Client: The site I'm looking at has a tryptophan on a helix, with arginines close by. It belongs to a DUF2635 domain-containing protein from Sphingomonas, and the binder is an antibody Fv.

The target sequence is MSDRRFIKPAPGLSVHDPETGRPLVPQGRGVAWNSWWQRRWNDRDVIATTEAEIAAAEKAAEKAAAKAATKPAEGSTEQ

The starting design is VH: QVQLKQSGPGLVQPGGSLSITCTVSGFPLEKISMHWVRQSPGKGLEWLGVIYINGIPEYNTPFTSRLSINKDNSKSQVFFKMNSLQSNDTAIYYCARERRGAFSGLAYWGQGTLVTVSA VL: DIQMTQSPVILSVSPGERVSFSCRASQSVFIDLHWYQQRTNGSPRLLIKYASTKESGIPSRFSGSGSGTDFTLSINSVESEDIADYYCQQNFNYALTFGAGTKLELK

Modelled complex:
């Protein structure tokens, strides 16, 4: 097992993700733990989450997208 | 209006100890990390360590055995202690902090404490 | 540790000239690179954060660029108050490290 931890940005912060070159996604992701993430953790820039919570957030996003696609009258779809 | 004011001794005997207090005003200490950096002719600017918001210190590897950083949020003070000083520890010692938020650089610096180690 | 190499050691320019300071990292630091000015008898002063973002109160003549390993600080029209030492610093990895500095002087 690698030392992977599941983290997300603390509320109201945008946290640079060096692996992607973009801000860490709001729902979080699993990261290979290193000194870079340890610093963000110690300064409370990131907070813990779980693989299950991330999966639930992704599933909720899929459900919201599906609901939005069926919300238009007459059953029209955007794709 | 954020200020970092340093205290501590200016002259240390070889093998002696250095204690510097960095007092923070204009911003709550419990919401910032505090770094320590020294500047010497031989090694330039050298990062010594940090005390993070959560109170955990991290030290640069060469200093781990002789450096201690602590803080008291209620007094807005950070305490820097280094033991076993030798002549090559002669330097200006600074406390410095980032702005609130990630990756902001060291936006505020103390006035520096000149520390001279001589026999 | 990530080594920061600054060049040149000394820049001598006339007032009003454009000047550029070079900083190179021994491995990628992405944009976690910051620039400082230090005047004689002063503490370091943050100029540029995240390679290119000016700190509040920094004159518009200062700019920063670069990412990864190669970074540049520029002053587009040097003024006498800019006489100082300039340092780059990375905070991407473990031990924060500084370059050895570039001295700016006027002819």
């Amino acid at each position: 097992m690698s030392d992977r931890r599941f983290i997300k940005p603390a509320p109201g912060l945008s946290v640079h993700d060096p692996e992607t070159g973009r801000p860490l996604v709001p729902q979080g992701r699993g990261v290979a733990w290193n000194s870079w993430w340890q610093r963000r953790w110690n300064d409370r820039d990131v907070i813990a989450t779980t693989e299950a919570e991330i999966a639930a957030a992704e599933k909720a996003a899929e459900k919201a997208a599906a609901k939005a696609a069926t919300k238009p009258a007459e059953g029209s779809t955007e794709q | 209006q954020v200020q970092l004011k340093q205290s501590g001794p200016g002259l240390v005997q070889p093998g002696g100890s250095l204690s510097i207090t960095c007092t923070v005003s204009g911003f709550p200490l419990e919401k910032i990390s505090m770094h320590w950096v020294r500047q010497s002719p031989g090694k330039g600017l050298e990062w010594l360590g940090v005390i993070y918001i959560n109170g955990i210190p991290e030290y640069n590897t060469p200093f781990t055995s002789r450096l201690s950083i602590n803080k008291d949020n209620s007094k807005s003070q950070v305490f820097f202690k280094m033991n076993s000083l030798q002549s090559n520890d002669t330097a200006i010692y600074y406390c410095a902090r980032e702005r609130r938020g990630a990756f902001s650089g060291l936006a505020y610096w103390g006035q520096g404490t000149l520390v001279t180690v001589s026999a | 540790d990530i080594q920061m190499t600054q060049s040149p050691v000394i820049l001598s320019v006339s007032p009003g000239e454009r000047v550029s300071f070079s900083c190179r990292a021994s491995q990628s630091v992405f944009i976690d690179l910051h620039w400082y000015q230090q005047r004689t008898n002063g503490s370091p002063r943050l100029l540029i954060k995240y390679a290119s973002t000016k700190e509040s109160g920094i004159p518009s003549r200062f700019s920063g660029s670069g990412s990864g390993t190669d970074f540049t600080l520029s002053i587009n029209s040097v003024e006498s108050e800019d006489i100082a030492d300039y340092y780059c610093q990375q905070n991407f990895n473990y031990a924060l490290t500084f370059g050895a500095g570039t001295k700016l002087e006027l002819k």

Consultant: That is target W36. The helical part of the site also carries R39, R40, N42 and D43, while loops supply S14, H16, P18 and R44. Numbering runs sequentially along each chain, without an antibody scheme. Every structure and binding effect I describe is computed, and none is measured.

Client: The starting design is our working design. What does heavy-chain A102S do to target engagement?

Consultant: Probably nothing. In CDR-H3, the alanine grazes target R40 and D45, while the serine makes a backbone-to-backbone hydrogen bond with S14. That bond does not use the new hydroxyl and brings no evident gain, so alanine stays.

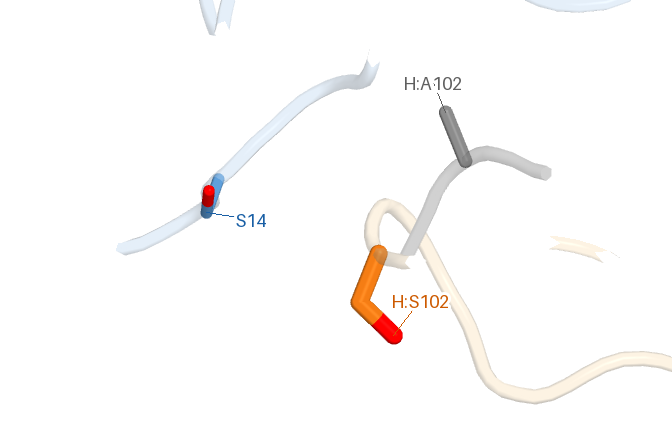
Heavy-chain A102S near target S14, with the old binder laid onto the new pose; in close-ups the old side chain is gray, the new one orange and target residues blue. These views use one predicted model apiece and draw its polar contacts as dashes; some don't hold up in repeat predictions, and the text doesn't count them.

Client: Is light-chain N93K tighter, looser or the same?

Consultant: The same, by prediction. The CDR-L3 asparagine hydrogen-bonds to target S35, whereas lysine finds no lasting partner, and heavy-chain Y52 also loses its packing on D43. Both contacts look dispensable, but lysine earns no place.

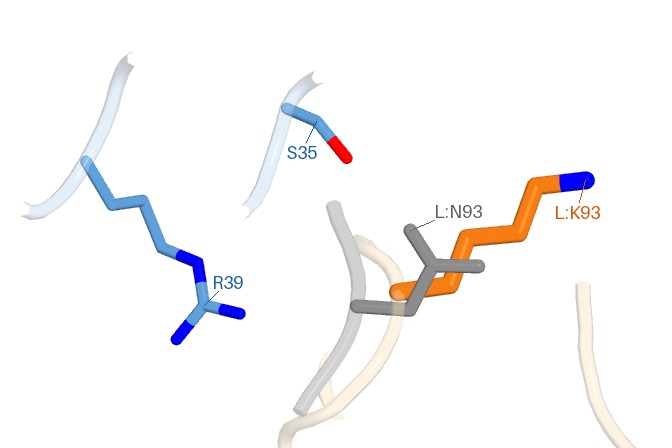
Light-chain N93K with target S35 and R39.

Client: How do you rate heavy-chain F103G + light-chain N93D for affinity?

Consultant: Null, most likely. Glycine gives up the phenylalanine's packing on target W36 and R40, while aspartate trades the S35 hydrogen bond for a salt bridge with R39. A loss and a gain may cancel, or neither may matter much. The working design is unchanged.

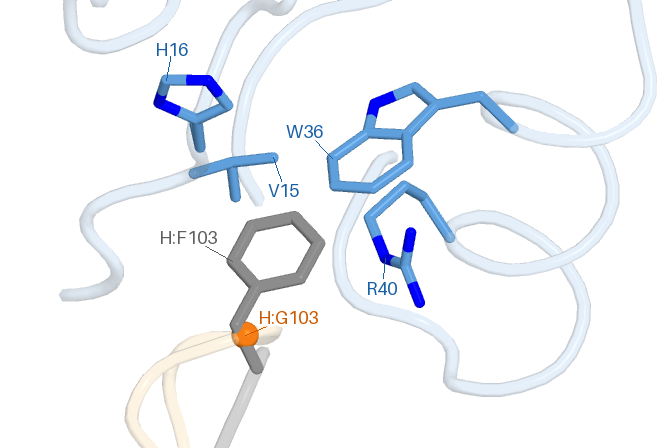
Heavy-chain F103G with target V15, H16, W36 and R40.

Client: What follows from heavy-chain I53F + N54Y?

Consultant: Probably weaker engagement. In CDR-H2, I53 packs on target D43 and R44 and bonds to D43 through its backbone, while N54 hydrogen-bonds to N42. The candidate has no reliable pose, so its contacts are unknown. Two aromatic rings may crowd this close approach, and we keep neither.

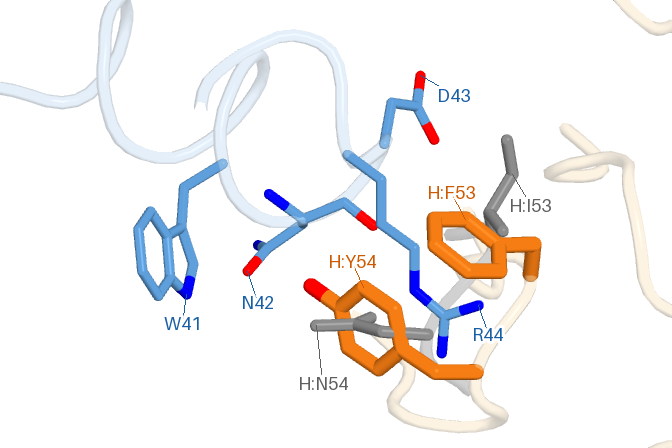
Heavy-chain I53F + N54Y laid onto the earlier design's pose, with target W41, N42, D43 and R44.

Client: Your verdict on heavy-chain Y52L + light-chain F30D?

Consultant: Looser, as modelled. Y52 lies against target R39, N42 and D43, and F30 in CDR-L1 just brushes P18. Again no dependable pose emerges. Losing the tyrosine's broad face is a plausible cause, but the substitutions cannot be separated, and both are dropped.

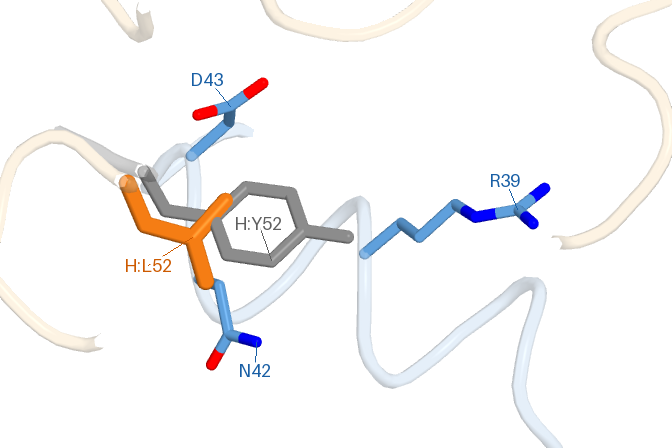
Heavy-chain Y52L laid onto the earlier design's pose, with target R39, N42 and D43.

Client: How does heavy-chain I53V rate?

Consultant: Positive for affinity, most likely. Valine keeps the backbone hydrogen bond to target D43 and the packing on D43 and R44, so the contacts don't explain the gain. Being one carbon smaller, it may simply fit more easily. This becomes the working design.

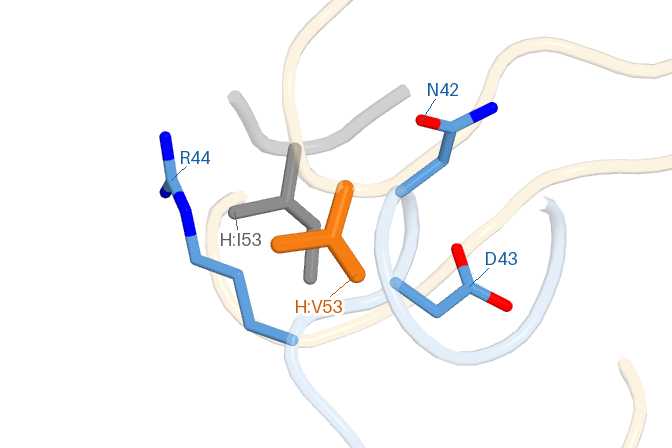
Heavy-chain I53V with target N42, D43 and R44.

Client: What would heavy-chain S33N + light-chain N91V do?

Consultant: Probably weaken engagement greatly. S33 in CDR-H1 hydrogen-bonds to target D43, and N91 only skims W36 in the working design. The candidate cannot be placed with confidence. Asparagine may be too long to replace the serine's bond, though valine could also be responsible. Neither is kept.

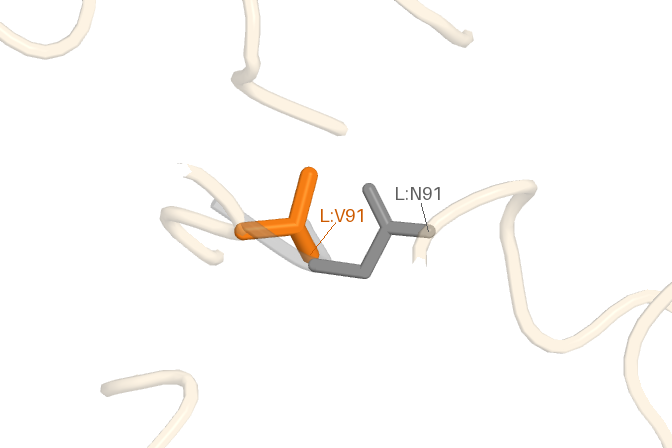
Light-chain N91V, with no target residue close enough to be drawn.

Client: Tighter, looser or the same with light-chain I31D + D32V?

Consultant: Much tighter, by prediction. Before, I31 packs on target H16 and D32 hydrogen-bonds to it. Now D31 does both jobs, and V32 packs on P18 and W36. Elsewhere, heavy-chain A102 gains packing on S14, light-chain Y50 packs on W36, and light-chain N91 hydrogen-bonds to R39.

My inference is that the swap keeps a polar partner for the histidine while offering a nonpolar group to the proline and tryptophan rings. The credit belongs to the pair, and both join the working design.

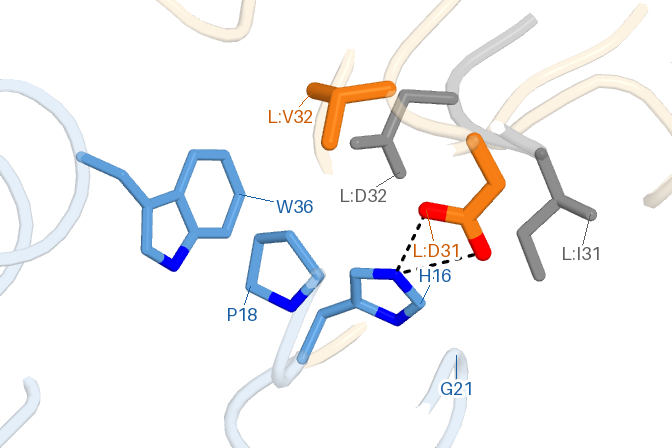
Light-chain I31D + D32V with target H16, P18, G21 and W36.

Client: How do you rate heavy-chain A102S on this background?

Consultant: Null for affinity, most likely. Here alanine already has the backbone bond to target S14 and packs against it, while serine makes only glancing contact. The contacts don't explain why that costs nothing. Alanine stays.

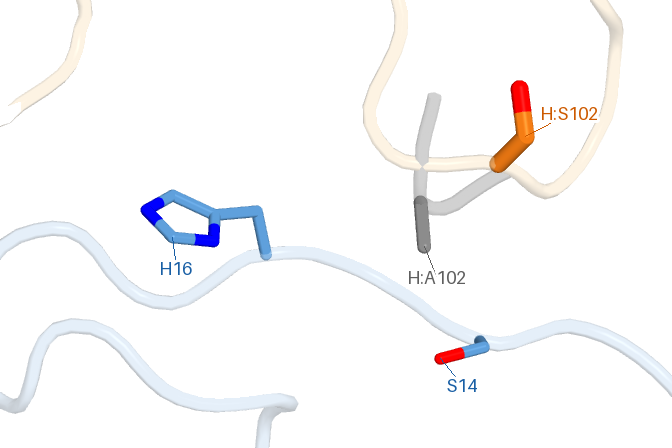
Heavy-chain A102S with target S14 and H16.

Client: What is the consequence of light-chain D31P?

Consultant: Probably far weaker engagement. Proline still packs on target H16 but cannot hydrogen-bond to it. Its neighbours suffer too: light-chain F30 comes away from P18 and E19, and V32 from P18. The missing bond, proline's constrained backbone or both may unsettle CDR-L1. We keep aspartate.

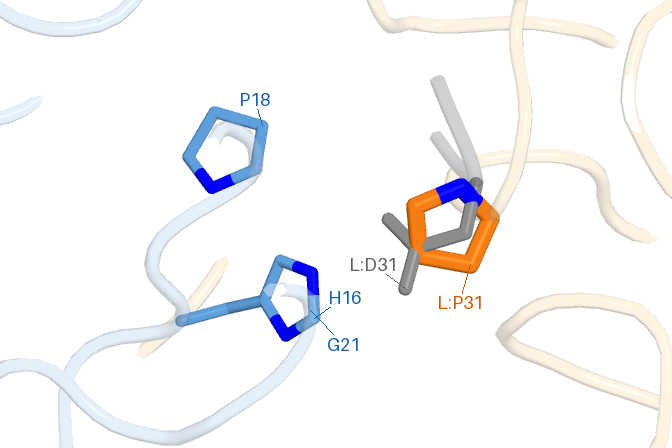
Light-chain D31P with target H16, P18 and G21.

Client: Your verdict on heavy-chain F103R?

Consultant: The same predicted binding. In this working design the phenylalanine has no persistent target contact, and arginine finds none either. Heavy-chain R100 loses its hydrogen bond to the backbone of target R44 without evident cost. Phenylalanine remains.

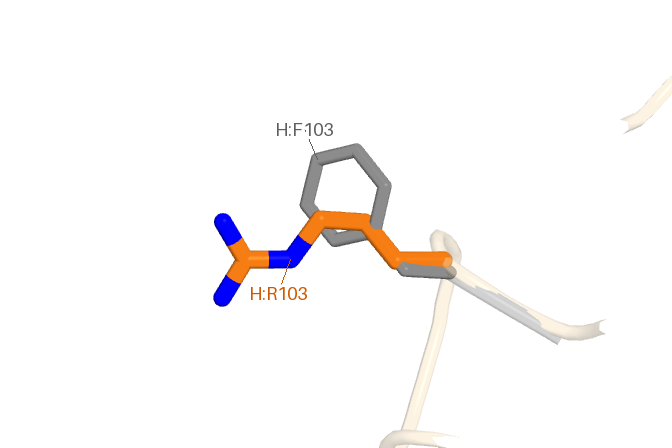
Heavy-chain F103R, with no target residue close enough to be drawn.

Client: And heavy-chain A102S + F103R together?

Consultant: Null for affinity, most likely. Serine exchanges the alanine's bond and packing at target S14 for light touches on S14 and H16, and position 103 still holds nothing. This end of CDR-H3 seems tolerant, and the working design stands.

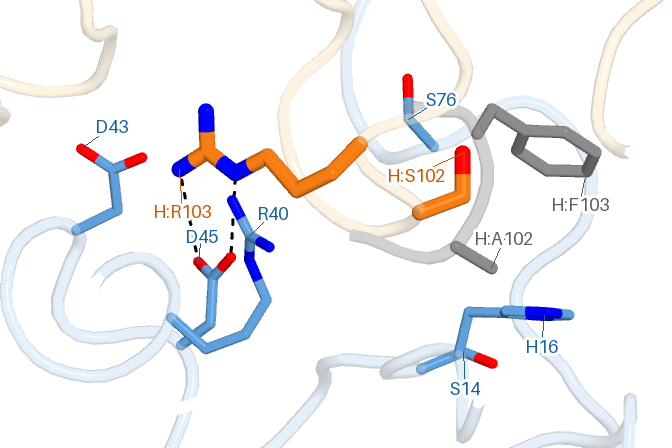
Heavy-chain A102S + F103R with target S14, H16, R40, D43, D45 and S76.

Client: What do you expect from heavy-chain N54L + light-chain V32I?

Consultant: Probably much weaker engagement. Leucine abandons the asparagine's hydrogen bonds and packing at target N42 and leans on R44. Heavy-chain V53 also loses its backbone bond to D43, and light-chain F30 leaves E19. Isoleucine packs on P18 and W36 as valine does, so I suspect the disrupted CDR-H2 bonds, though neither substitution is tested alone. Both are dropped.

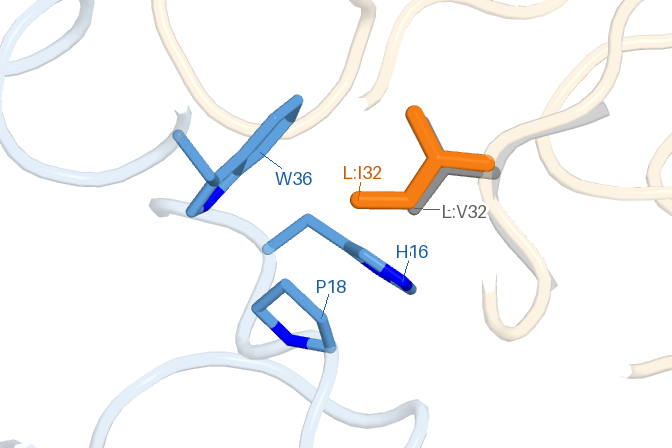
Light-chain V32I with target H16, P18 and W36.

Client: Is heavy-chain S33Y + V53Y tighter, looser or the same?

Consultant: Far looser, as modelled. Y33 still hydrogen-bonds to target D43 and adds packing, while Y53 trades the valine's hold on D43 and R44 for a bond to the N42 backbone. But the pose shifts, heavy-chain Y52 leaves R39, and heavy-chain N54 loses its bonds to N42. The added bulk seems to displace more than it supplies, so we keep serine and valine.

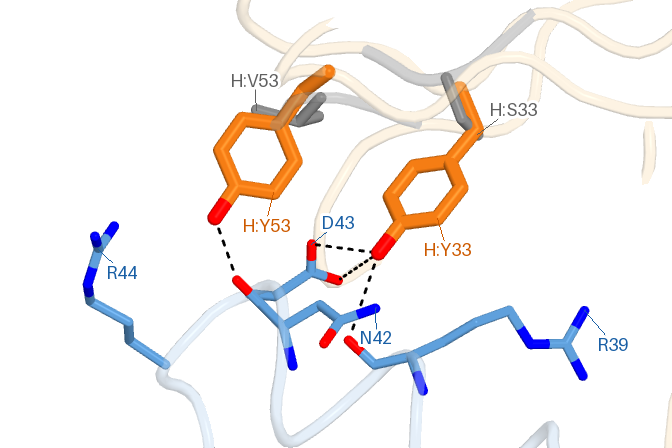
Heavy-chain S33Y + V53Y with target R39, N42, D43 and R44, the old binder laid onto the new pose.

Client: How does light-chain N93Y rate?

Consultant: Null for affinity, most likely. Asparagine now only brushes target S35 and R39, and tyrosine does no more. Heavy-chain R100 stops packing on L13, with no apparent penalty. Position 93 looks peripheral, and asparagine stays.

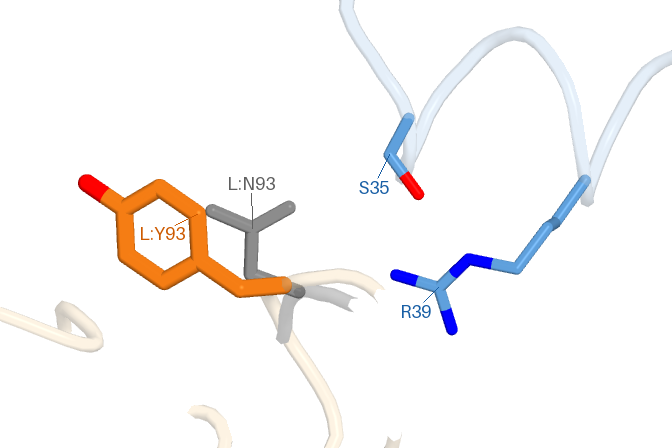
Light-chain N93Y with target S35 and R39.

Client: What happens with heavy-chain Y52I + light-chain L96M?

Consultant: Probably a large drop in engagement. Isoleucine keeps the tyrosine's packing on target N42 but loses R39, and methionine gives up the leucine's faint contact with R39. Heavy-chain V53 and N54 also lose their hydrogen bonds to D43 and N42. The tyrosine ring may brace CDR-H2, which would fit the Y52L candidate too, though both involve a second substitution. Neither change is kept.

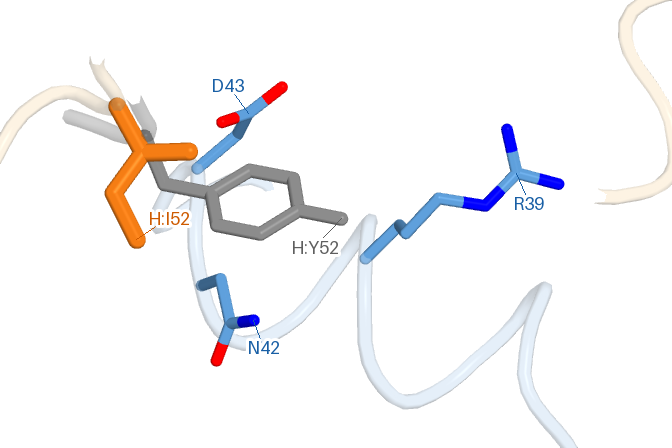
Heavy-chain Y52I with target R39, N42 and D43.

Client: Your verdict on heavy-chain I56N + light-chain Y94L?

Consultant: Tighter, by prediction. I56 scarcely reaches target N42, and asparagine has no regular contact. Y94 grazes S35 and R39, whereas leucine packs on R39, presumably along its hydrocarbon stem. Heavy-chain N54 loses a hydrogen bond to N42 but keeps the backbone-to-backbone one. The new packing may explain the gain, but I can only credit the pair, and both are carried forward.

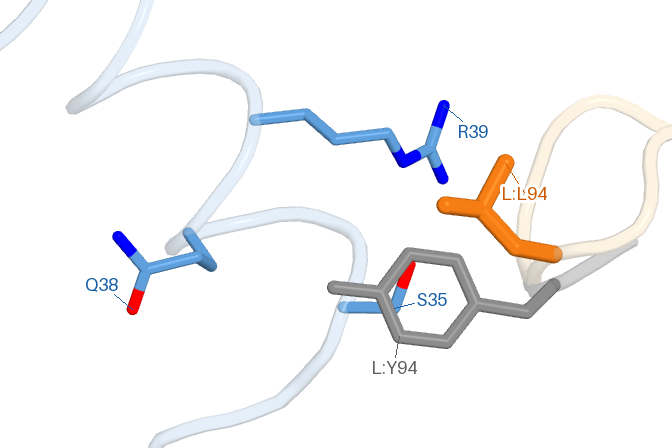
Light-chain Y94L with target S35, Q38 and R39.

Client: Which design is best overall?

Consultant: This last one, with heavy-chain I53V + I56N and light-chain I31D + D32V + Y94L. It is predicted to bind far better than the start, with a confidently modelled interface.

Its sequence is VH: QVQLKQSGPGLVQPGGSLSITCTVSGFPLEKISMHWVRQSPGKGLEWLGVIYVNGNPEYNTPFTSRLSINKDNSKSQVFFKMNSLQSNDTAIYYCARERRGAFSGLAYWGQGTLVTVSA VL: DIQMTQSPVILSVSPGERVSFSCRASQSVFDVLHWYQQRTNGSPRLLIKYASTKESGIPSRFSGSGSGTDFTLSINSVESEDIADYYCQQNFNLALTFGAGTKLELK

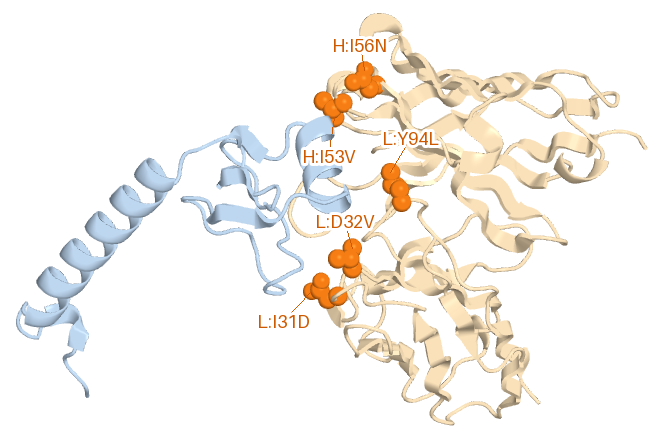
The whole final complex, with the target pale blue, the binder pale orange and side chains that differ from the start as orange spheres.

Client: So what does this target want from a binder?

Consultant: At target N42, D43 and R44, the predictions favor a close heavy-chain fit: a small hydrogen-bond donor at 33, tyrosine at 52, compact valine at 53 and asparagine at 54, with the backbone bonds intact.

At target H16, P18 and W36, they favor a light-chain hydrogen-bonding aspartate at 31 beside a small hydrophobic residue at 32, surrounded by the rings of F30, Y50 and F92. Target R39 takes hydrogen bonds from light-chain N91 and the F92 backbone, plus packing from L94. Heavy-chain E98 and R100 form salt bridges with target R40 and D45, though no candidate tests them.

Heavy-chain 102 and 103 and light-chain 93 tolerate the changes tried without gaining from them. The predictions argue against proline at light-chain 31 and, on evidence from paired substitutions, against bulky rings at heavy-chain 33, 53 and 54, leucine at 54, or an aliphatic residue in place of Y52.